Designing an antibody Fv against the PLAT domain of Clostridium novyi phospholipase C

Burying a nonpolar side chain is usually favorable, while burying a carboxylate costs energy unless something replaces the water around it. This site on the PLAT domain of Clostridium novyi phospholipase C presents both at once: aspartate-rich loops lie beside exposed tyrosines and a phenylalanine-threonine-proline-valine stretch.

Target sequence: NGLMVVIKTANEIAAGTDDYVYFGIERKDGTVQEWTLDNPGNDFEANQEDTYILKIKKPSIKFSDINRMWIRKANFTPVSDDWKVKGIKVIADGSVQYEKQINKWIHGNEKYYIN

Starting Fv: VH: QVQLVQSGAEVKKPGSSVKVSCKASGGTFIRYVDHWVRQAPGQGLEWMGGIIASRGKTDYNQRFKGRVTITADESTSTAYMELSSLRSEDTAVYYCAREIVDKKEIKLTEYWGQGTLVTVSS VL: DIVMTQTPLSLSVTPGQPASISCRSSQSLVIEGVPQNLHWYLQKPGQSPQLLIYFASNRASGVPDRFSGSGSGTDFTLKISRVEAEDVGVYYCMQHFETPATFGQGTKLEIK

Predicted structure:
């Protein structure tokens, strides 16, 4: 039982990233949780769609409990591996609950709220 | 065994440009970033900028952005740094460094070139 | 730019004695869930810099266990538990929390 997020990296030259990438939520009760988005293999390559199954710590969650959601990048080296995100889907409670076309470069250590 | 070898020392006149090369050998380079750091005589270290060769992404110290250009040739595993409009205060040893990144283990390995002395004098 | 301030700028140490070098950043280097982007370098006389400690506390390959790093936020420390003759050189801290990466002024370590 948990959240699933699907993230599409833009189909542009050098849109991908090898930097740290996180997905986070704030619940309506103010509690915060953040996950490192890291699957085996190469994440976030140009034109790639990546799916992450996010384990929820207690208490369990319904999508309606979520106040804010974000993606966040953090530089792994002194050179920012800027990432262009095409879009994101958030799946909870058995279906797609939220979908956003983003089409933005995520620079440096930027935190980008999707809602 | 990984080795970074830089081009030889140069003597330049004010107003000219210099291009220093840095060739890596002896390793498999999948995820890496090349950096350029300089050191004026008797002074500390100053980061100039770097490049992610596989993606062509660069960052520069704003202090040099108008004068420094960093490029790479993956086929020869060589990075280049060009500094234009040289002045006497640009006299320094210029180092390249290659940072090998293992994100899964959160491990850094760095290799440094031997340094290239650039002397700017009239 | 983030300013990195090292103290002391010079140390003279009797072999076998401990040494401690402080590095202070002009702003916090904490990013949620990210190792702190603070590294230590040693430049031995006549040599290129070499990575000593990365992410505040991890020793680089081949670095003796007498070297340790600690600290968080704005205050970081490099310690050498028993200084040896081969430890002579200039020590630099460096941040890459944001661009440009910046170094401290250096701390020259000498044997008394």
């Amino acid at each position: 039982n948990g959240l699933m997020v699907v993230i599409k990296t833009a189909n542009e030259i050098a849109a991908g990233t090898d930097d740290y990438v996180y997905f986070g939520i704030e619940r309506k009760d103010g509690t915060v949780q953040e996950w490192t988005l890291d699957n085996p293999g190469n994440d976030f390559e140009a034109n790639q769609e990546d799916t992450y199954i996010l384990k929820i710590k207690k208490p369990s969650i319904k999508f309606s409990d979520i106040n804010r959601m974000w993606i966040r990048k953090a530089n792994f080296t002194p050179v920012s591996d800027d990432w262009k995100v095409k879009g994101i889907k958030v799946i909870a409670d058995g279906s797609v609950q939220y979908e956003k076309q983003i089409n933005k470069w995520i620079h440096g250590n930027e935190k980008y709220y999707i809602n | 065994q990984v080795q970074l070898v830089q081009s030889g020392a140069e003597v330049k006149k004010p107003g000219s440009s210099v291009k220093v090369s840095c060739k890596a050998s002896g390793g498999t380079f999948i995820r890496y970033v090349d950096h350029w750091v300089r050191q004026a005589p008797g002074q500390g270290l100053e980061w100039m900028g770097g490049i992610i060769a596989s993606r062509g992404k660069t960052d520069y110290n704003q202090r040099f952005k108008g004068r420094v250009t960093i490029t790479a040739d993956e086929s020869t595993s060589t990075a280049y740094m060009e500094l234009s409009s040289l002045r006497s205060e640009d006299t320094a040893v210029y180092y390249c460094a290659r940072e090998i990144v293992d994100k899964k283990e959160i491990k850094l390995t760095e290799y440094w070139g031997q340094g290239t002395l650039v002397t700017v004098s009239s | 730019d983030i300013v990195m301030t090292q103290t002391p700028l010079s140390l003279s140490v009797t072999p076998g004695q401990p040494a401690s070098i402080s590095c202070r950043s002009s702003q916090s280097l904490v990013i949620e869930g990210v190792p702190q982007n603070l590294h230590w370098y040693l430049q031995k006389p006549g040599q290129s810099p070499q990575l000593l400690i990365y992410f505040a506390s991890n020793r680089a390959s081949g670095v003796p266990d007498r070297f340790s790093g600690s600290g968080s936020g704005t205050d970081f420390t490099l310690k050498i538990s028993r200084v040896e003759a081969e430890d002579v050189g200039v020590y630099y801290c460096m941040q890459h929390f944001e661009t440009p990466a910046t170094f401290g002024q250096g701390t020259k370590l000498e044997i008394k």

All structures here are computed models, and the outcomes are predictions drawn from them, not measurements. Binder residues are marked HC (heavy chain) or LC (light chain), unmarked residues belong to the target, and numbering is sequential along each chain. Each variant is built on and compared with the template, meaning the best design so far.

1. HC V33L, HC R55Y, LC Q36N and LC H96N together are predicted to bind worse. In CDR-H2, HC R55 forms salt bridges with D18, E45 and D81, whereas tyrosine offers a hydrogen bond to D81 and contact with A14. Removing a positive charge from this acidic cluster is the likeliest cost, though the other substitutions may contribute. The starting Fv remains the template.

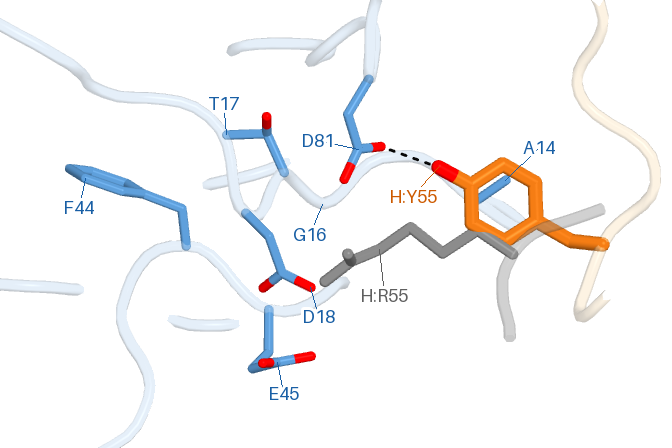
HC R55Y near D18, E45 and D81, with the old side chain gray, the new one orange and target residues blue. Throughout, dashed lines are the polar contacts of just the one model drawn; the text goes by what most predictions agree on, which may be fewer bonds.

2. HC V33W with HC V101Y is expected to hurt, with some uncertainty. The CDR-H3 tyrosine keeps the F76 contact and adds a hydrogen bond to D18. The CDR-H1 tryptophan, however, trades T77 and V79 for P78, which loses contact with HC H35 and HC W47. The larger rings may disturb how this target loop sits.

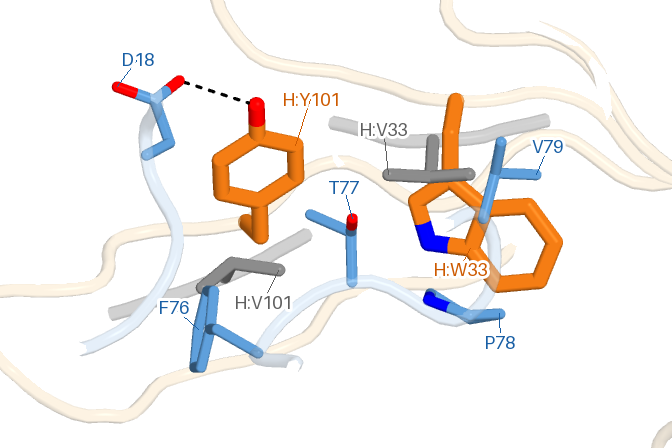
HC V101Y and HC V33W with D18 and F76 through V79.

3. The HC R55N and HC D102V variant is predicted to be probably a weaker binder. Asparagine hydrogen bonds to D81 but cannot replace arginine's salt bridges, while HC 102 only grazes F76 either way. A small neutral residue thus seems no better a replacement at HC 55 than a large one.

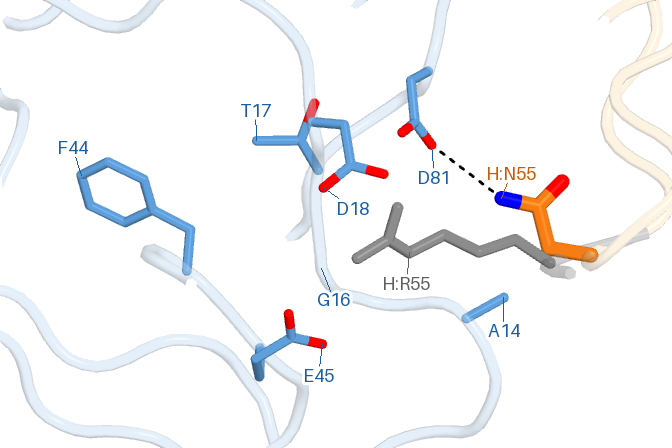
HC R55N beside D18, E45 and D81.

4. Combining HC G50V and HC D102Y is predicted to be very harmful. The original residues lie at the fringe of V79 and F76, respectively. The variant cannot be placed reliably on the target, so its contacts offer no explanation. Crowding is plausible, since both substitutions add bulk.

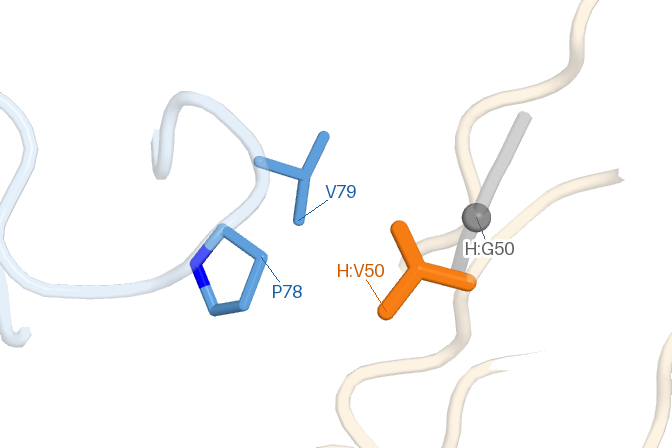
HC G50V next to P78 and V79.

5. With HC R31H, HC I52N, HC K103I and LC P35T, the Fv is expected to be a weaker binder. HC 31 loses its salt bridge to D18, and HC 52 largely withdraws from V79 and D81. Isoleucine at HC 103 still meets F76 but lacks lysine's hydrogen bonds to the D18 and D19 backbone. Any of these losses could matter.

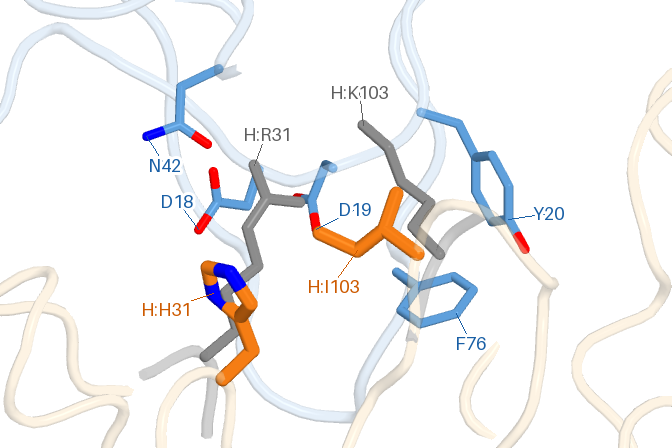
HC K103I and HC R31H with D18, D19, Y20, N42 and F76.

6. LC N37L plus LC F97L is predicted to bind worse. LC 37 stays marginal near N75, and LC 97 keeps its backbone hydrogen bond to N109, so the local contacts explain little. Elsewhere, HC R55 loses G16 and LC I31 shifts from N109 toward Y22 and A74, suggesting a small change in seating.

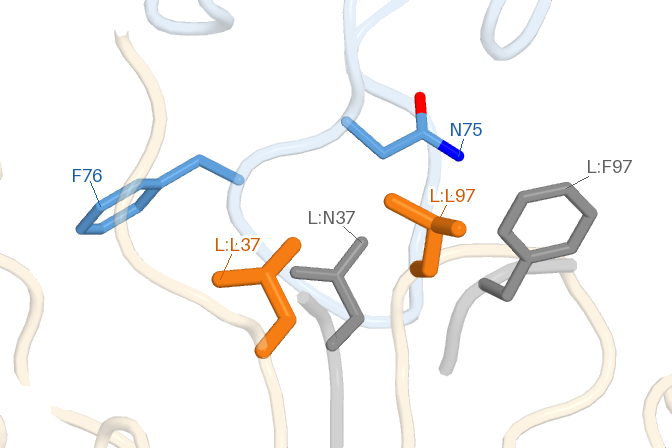
LC F97L and LC N37L, shown with N75 and F76.

7. HC V33I and LC G33D are predicted to be harmless but bring no gain, so neither is kept. Isoleucine rests against T77 and V79 just as valine does. In CDR-L1, LC 33 bonds to Y22 through its backbone, which aspartate can also do.

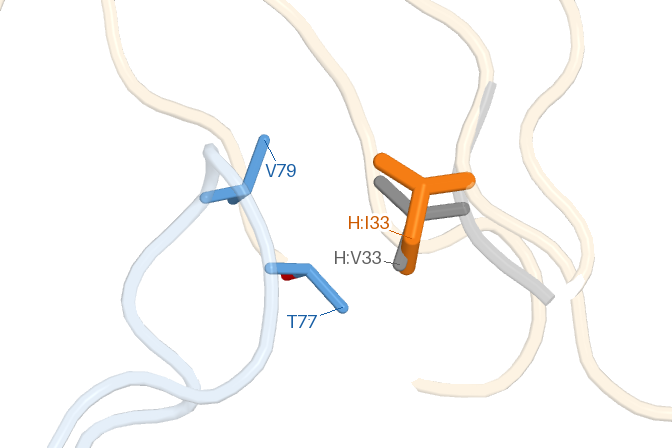
HC V33I against T77 and V79.

8. Pairing HC R55Y with HC K103P is expected to hurt. Tyrosine lies against A14 and D81 without the salt bridges. Proline retains F76 but gives up Y20 and the hydrogen bonds to the D18 and D19 backbone. Both substitutions remove positive charge facing an acidic surface, a likely reason for the decline.

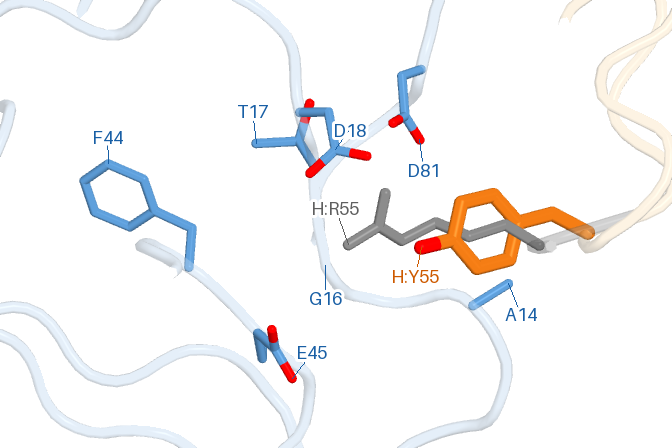
HC R55Y with A14, D18, E45 and D81.

9. Worse binding is predicted for HC R31T, HC V33Q, HC K57W and LC E32Y. Tryptophan reaches D82 and W105 but sacrifices lysine's salt bridge to D81 and its hydrogen bonds to the backbone of A14, G16 and D82. The HC 31 salt bridge to D18 also disappears. Glutamine's new hydrogen bonds to T77 and V79 apparently cannot compensate.

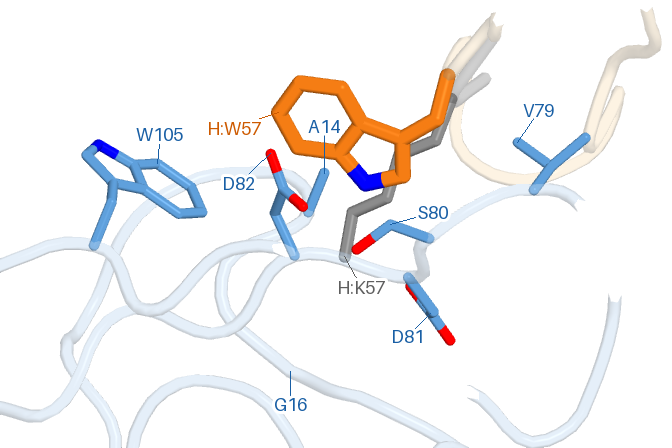
HC K57W among A14, G16, D81, D82 and W105.

10. HC I106N with LC V34W leaves predicted binding about the same. Asparagine replaces a nonpolar contact on Y20 with a hydrogen bond, and tryptophan leaves A74 while bonding to Y22 and T36. New hydrogen bonds may do little more than repay the cost of displacing water. The template is unchanged.

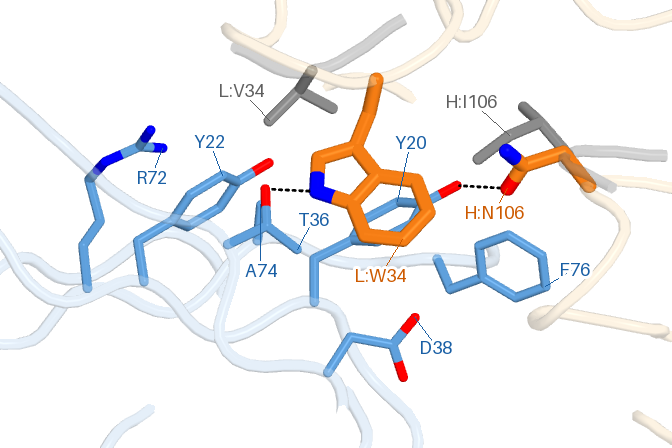
LC V34W and HC I106N around Y20, Y22, T36 and A74.

11. HC D59L and LC H96V are expected to make a far weaker binder. Leucine keeps the V79 contact but loses aspartate's hydrogen bond to the S80 backbone. In CDR-L3, valine holds P78 but no longer reaches T77, and HC W47 also loses P78. Loosening both chains' hold on one loop may explain the size of the drop.

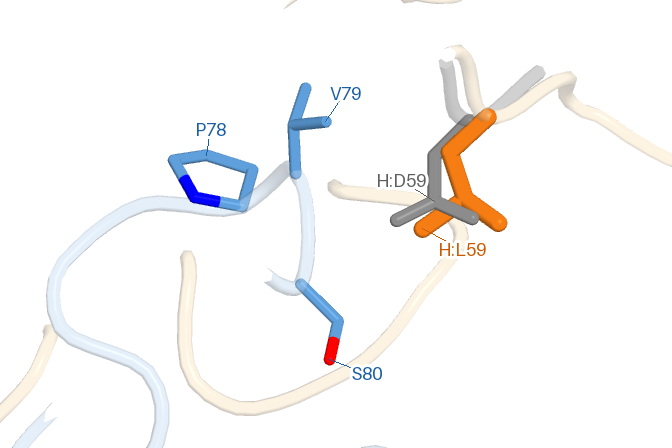
HC D59L beside P78, V79 and S80.

12. HC V101P together with LC N37A is predicted to bind better, and this variant becomes the template. Proline touches T77 as well as F76 and may stiffen CDR-H3 in a useful shape. Alanine gives up only a glancing contact with N75. Elsewhere, HC R31 gains a salt bridge to E45 and LC E32 no longer sits near the like-charged E34. Neither substitution can be credited alone.

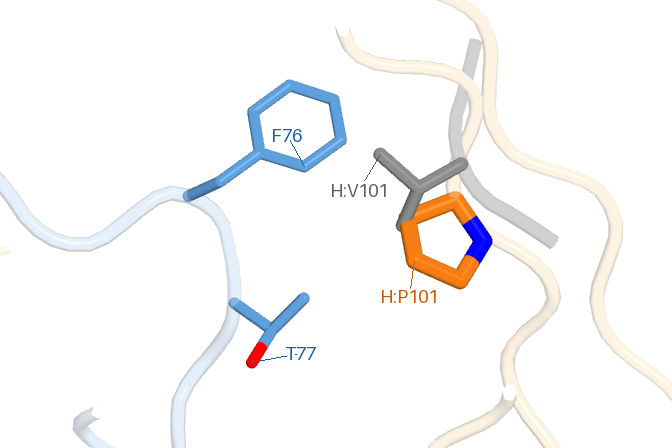
HC V101P against F76 and T77.

13. Adding HC E99L and LC V34T is expected to help, and both carry forward. Leucine covers T77 and P78, where glutamate meets only T77, plausibly sparing the cost of burying a charge against a largely nonpolar loop. Threonine loses A74 but keeps Y20 and hydrogen bonds to Y22. LC H96 also gains a bond to the F76 backbone, so the benefit may be shared.

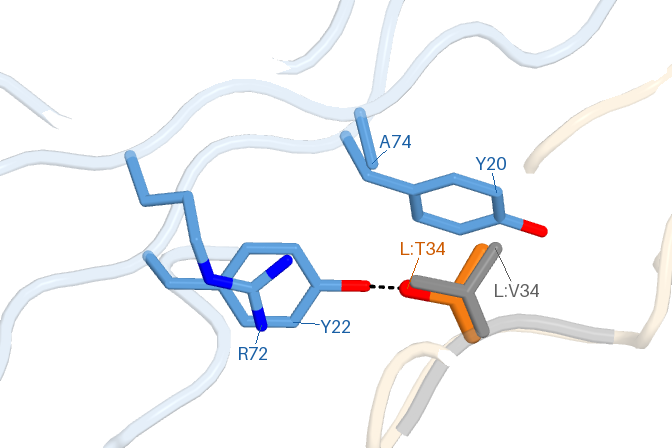
LC V34T with Y20, Y22, R72 and A74.

14. The set HC I51M, LC G33I, LC P35I and LC F97Q is predicted to be neutral and is not adopted. Glutamine adds a hydrogen bond to N109. LC 33 loses its bond to Y22 as LC E32 gains one, and LC 35 stays on Y20. The gains and losses appear to cancel.

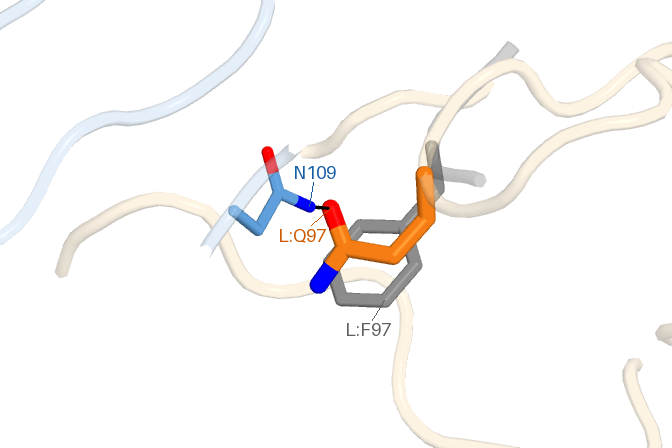
LC F97Q next to N109.

15. HC P101I, HC K107E, LC T34V and LC H96N are predicted to be harmful as a group. Isoleucine keeps F76 and T77 but lacks proline's backbone constraint, and valine cannot hydrogen bond to Y22. Asparagine bonds to the F76 and T77 backbone but loses histidine's packing against F76. HC 107 hardly contacts the target, although its new negative charge could be unfavorable near an acidic site.

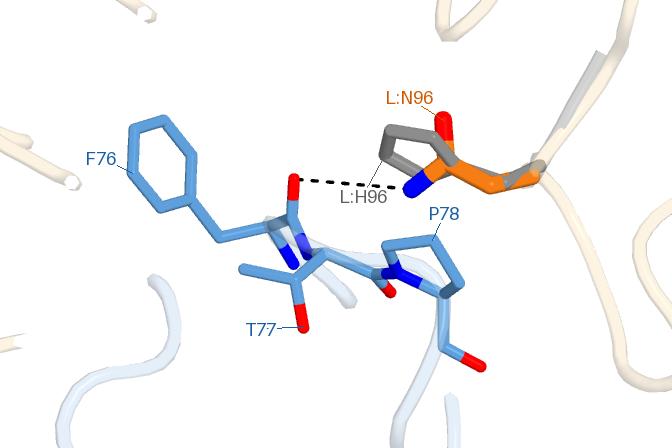
LC H96N alongside F76, T77 and P78.

16. A weaker binder is expected from HC V33L with LC E98Q. Leucine contacts P78 and V79 in place of T77 and V79, as in variant 1, while glutamine only brushes N109. HC K104 also loses a salt bridge to D43. The shift along the loop may contribute, but the cause is not isolated. Variant 13 remains the template.

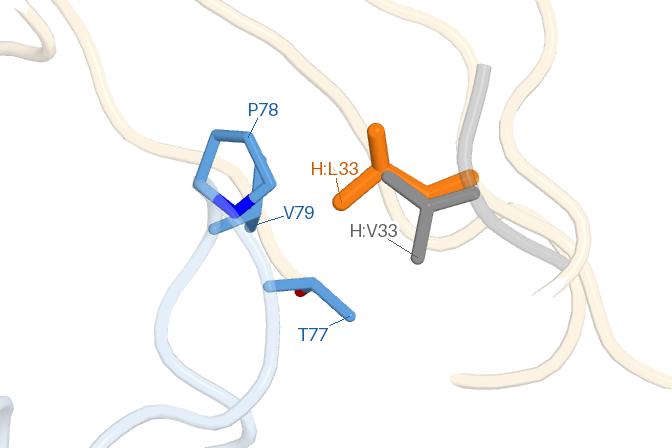
HC V33L with T77, P78 and V79.

17. HC F29Y, HC I30T, HC V33L and LC F97A are predicted to bind slightly better, giving a new template. Here leucine preserves valine's contacts with T77 and V79. HC 29 and HC 30 make no lasting target contact, but may reshape CDR-H1 so that leucine fits. Alanine keeps the backbone bond from LC 97 to N109. Some polar contacts are lost elsewhere, so the contacts do not clearly explain the small gain.

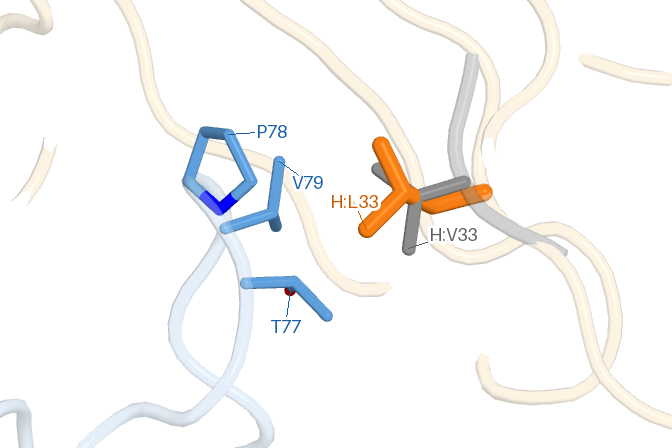
HC V33L beside T77, P78 and V79.

18. HC I106V and LC T99I are expected to make little difference, and the template stands. Isoleucine at LC 99 picks up S80, while HC L33 slides from T77 to P78. Since that shift carries no evident net penalty here, losing T77 is unlikely to be the whole explanation for variant 16.

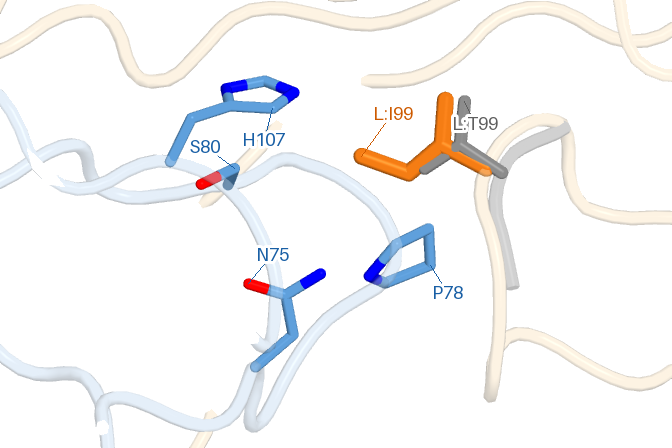
LC T99I near N75, P78, S80 and H107.

19. HC I106V, now with LC E98Q, is predicted to be harmless but no improvement, and is not kept. HC 106 remains at the edge of Y20 and F76, and LC 98 stays clear of the target. HC R55 loses its E45 salt bridge and its packing against G16 and T17, suggesting that parts of its network are dispensable.

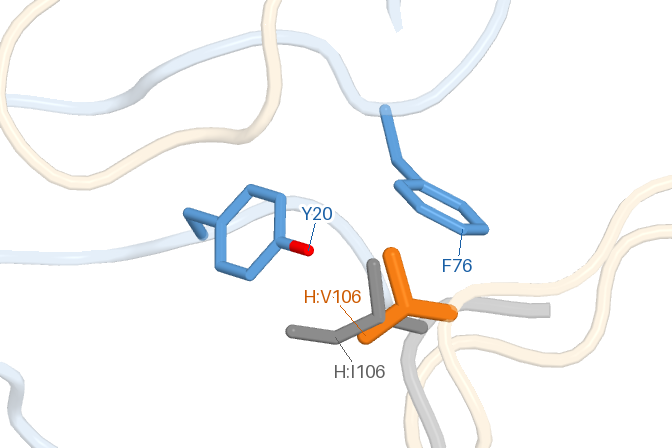
HC I106V near Y20 and F76.

The best design overall is variant 17, which is predicted to bind far better than the starting Fv. It carries HC F29Y, HC I30T, HC V33L, HC E99L, HC V101P, LC V34T, LC N37A and LC F97A.

Final Fv: VH: QVQLVQSGAEVKKPGSSVKVSCKASGGTYTRYLDHWVRQAPGQGLEWMGGIIASRGKTDYNQRFKGRVTITADESTSTAYMELSSLRSEDTAVYYCARLIPDKKEIKLTEYWGQGTLVTVSS VL: DIVMTQTPLSLSVTPGQPASISCRSSQSLVIEGTPQALHWYLQKPGQSPQLLIYFASNRASGVPDRFSGSGSGTDFTLKISRVEAEDVGVYYCMQHAETPATFGQGTKLEIK

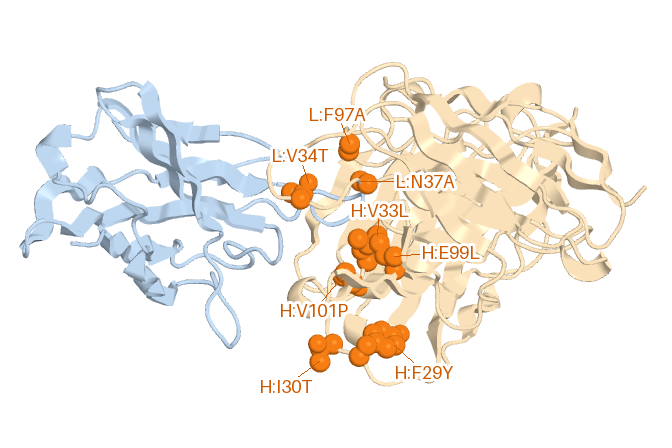
The final complex, with the target pale blue, the binder pale orange and side chains that differ from the start as orange spheres.

What does this target want? Every variant combines substitutions, so preferences at single positions are inferences. Over the acidic loops, the predictions favor long, positively charged side chains: HC R31, HC R55 and HC K57 for the cluster of D18, E45 and D81, and HC K103 for the D18 and D19 backbone. Variants that swap these for neutral residues consistently tend toward weaker predicted binding.

Around F76 through V79, the predictions favor nonpolar side chains of modest size: leucine at HC 99, proline at HC 101, isoleucine at HC 52, and valine, isoleucine or, with suitable neighbors, leucine at HC 33. HC W47 supports P78, while HC D59 and LC H96 supply hydrogen bonds to the loop's backbone and are best retained. Large aromatics at HC 33 and HC 101 look risky, and added bulk at HC 50 and HC 102 together looks especially so.

Near Y20 and Y22, the favored design has a small polar threonine at LC 34. LC 97 reaches N109 through its backbone and accepts several side chains. Extra hydrogen bonds in these regions do not reliably improve predicted binding, so the models favor protecting the charged contacts first and then refining the fit around the nonpolar loop.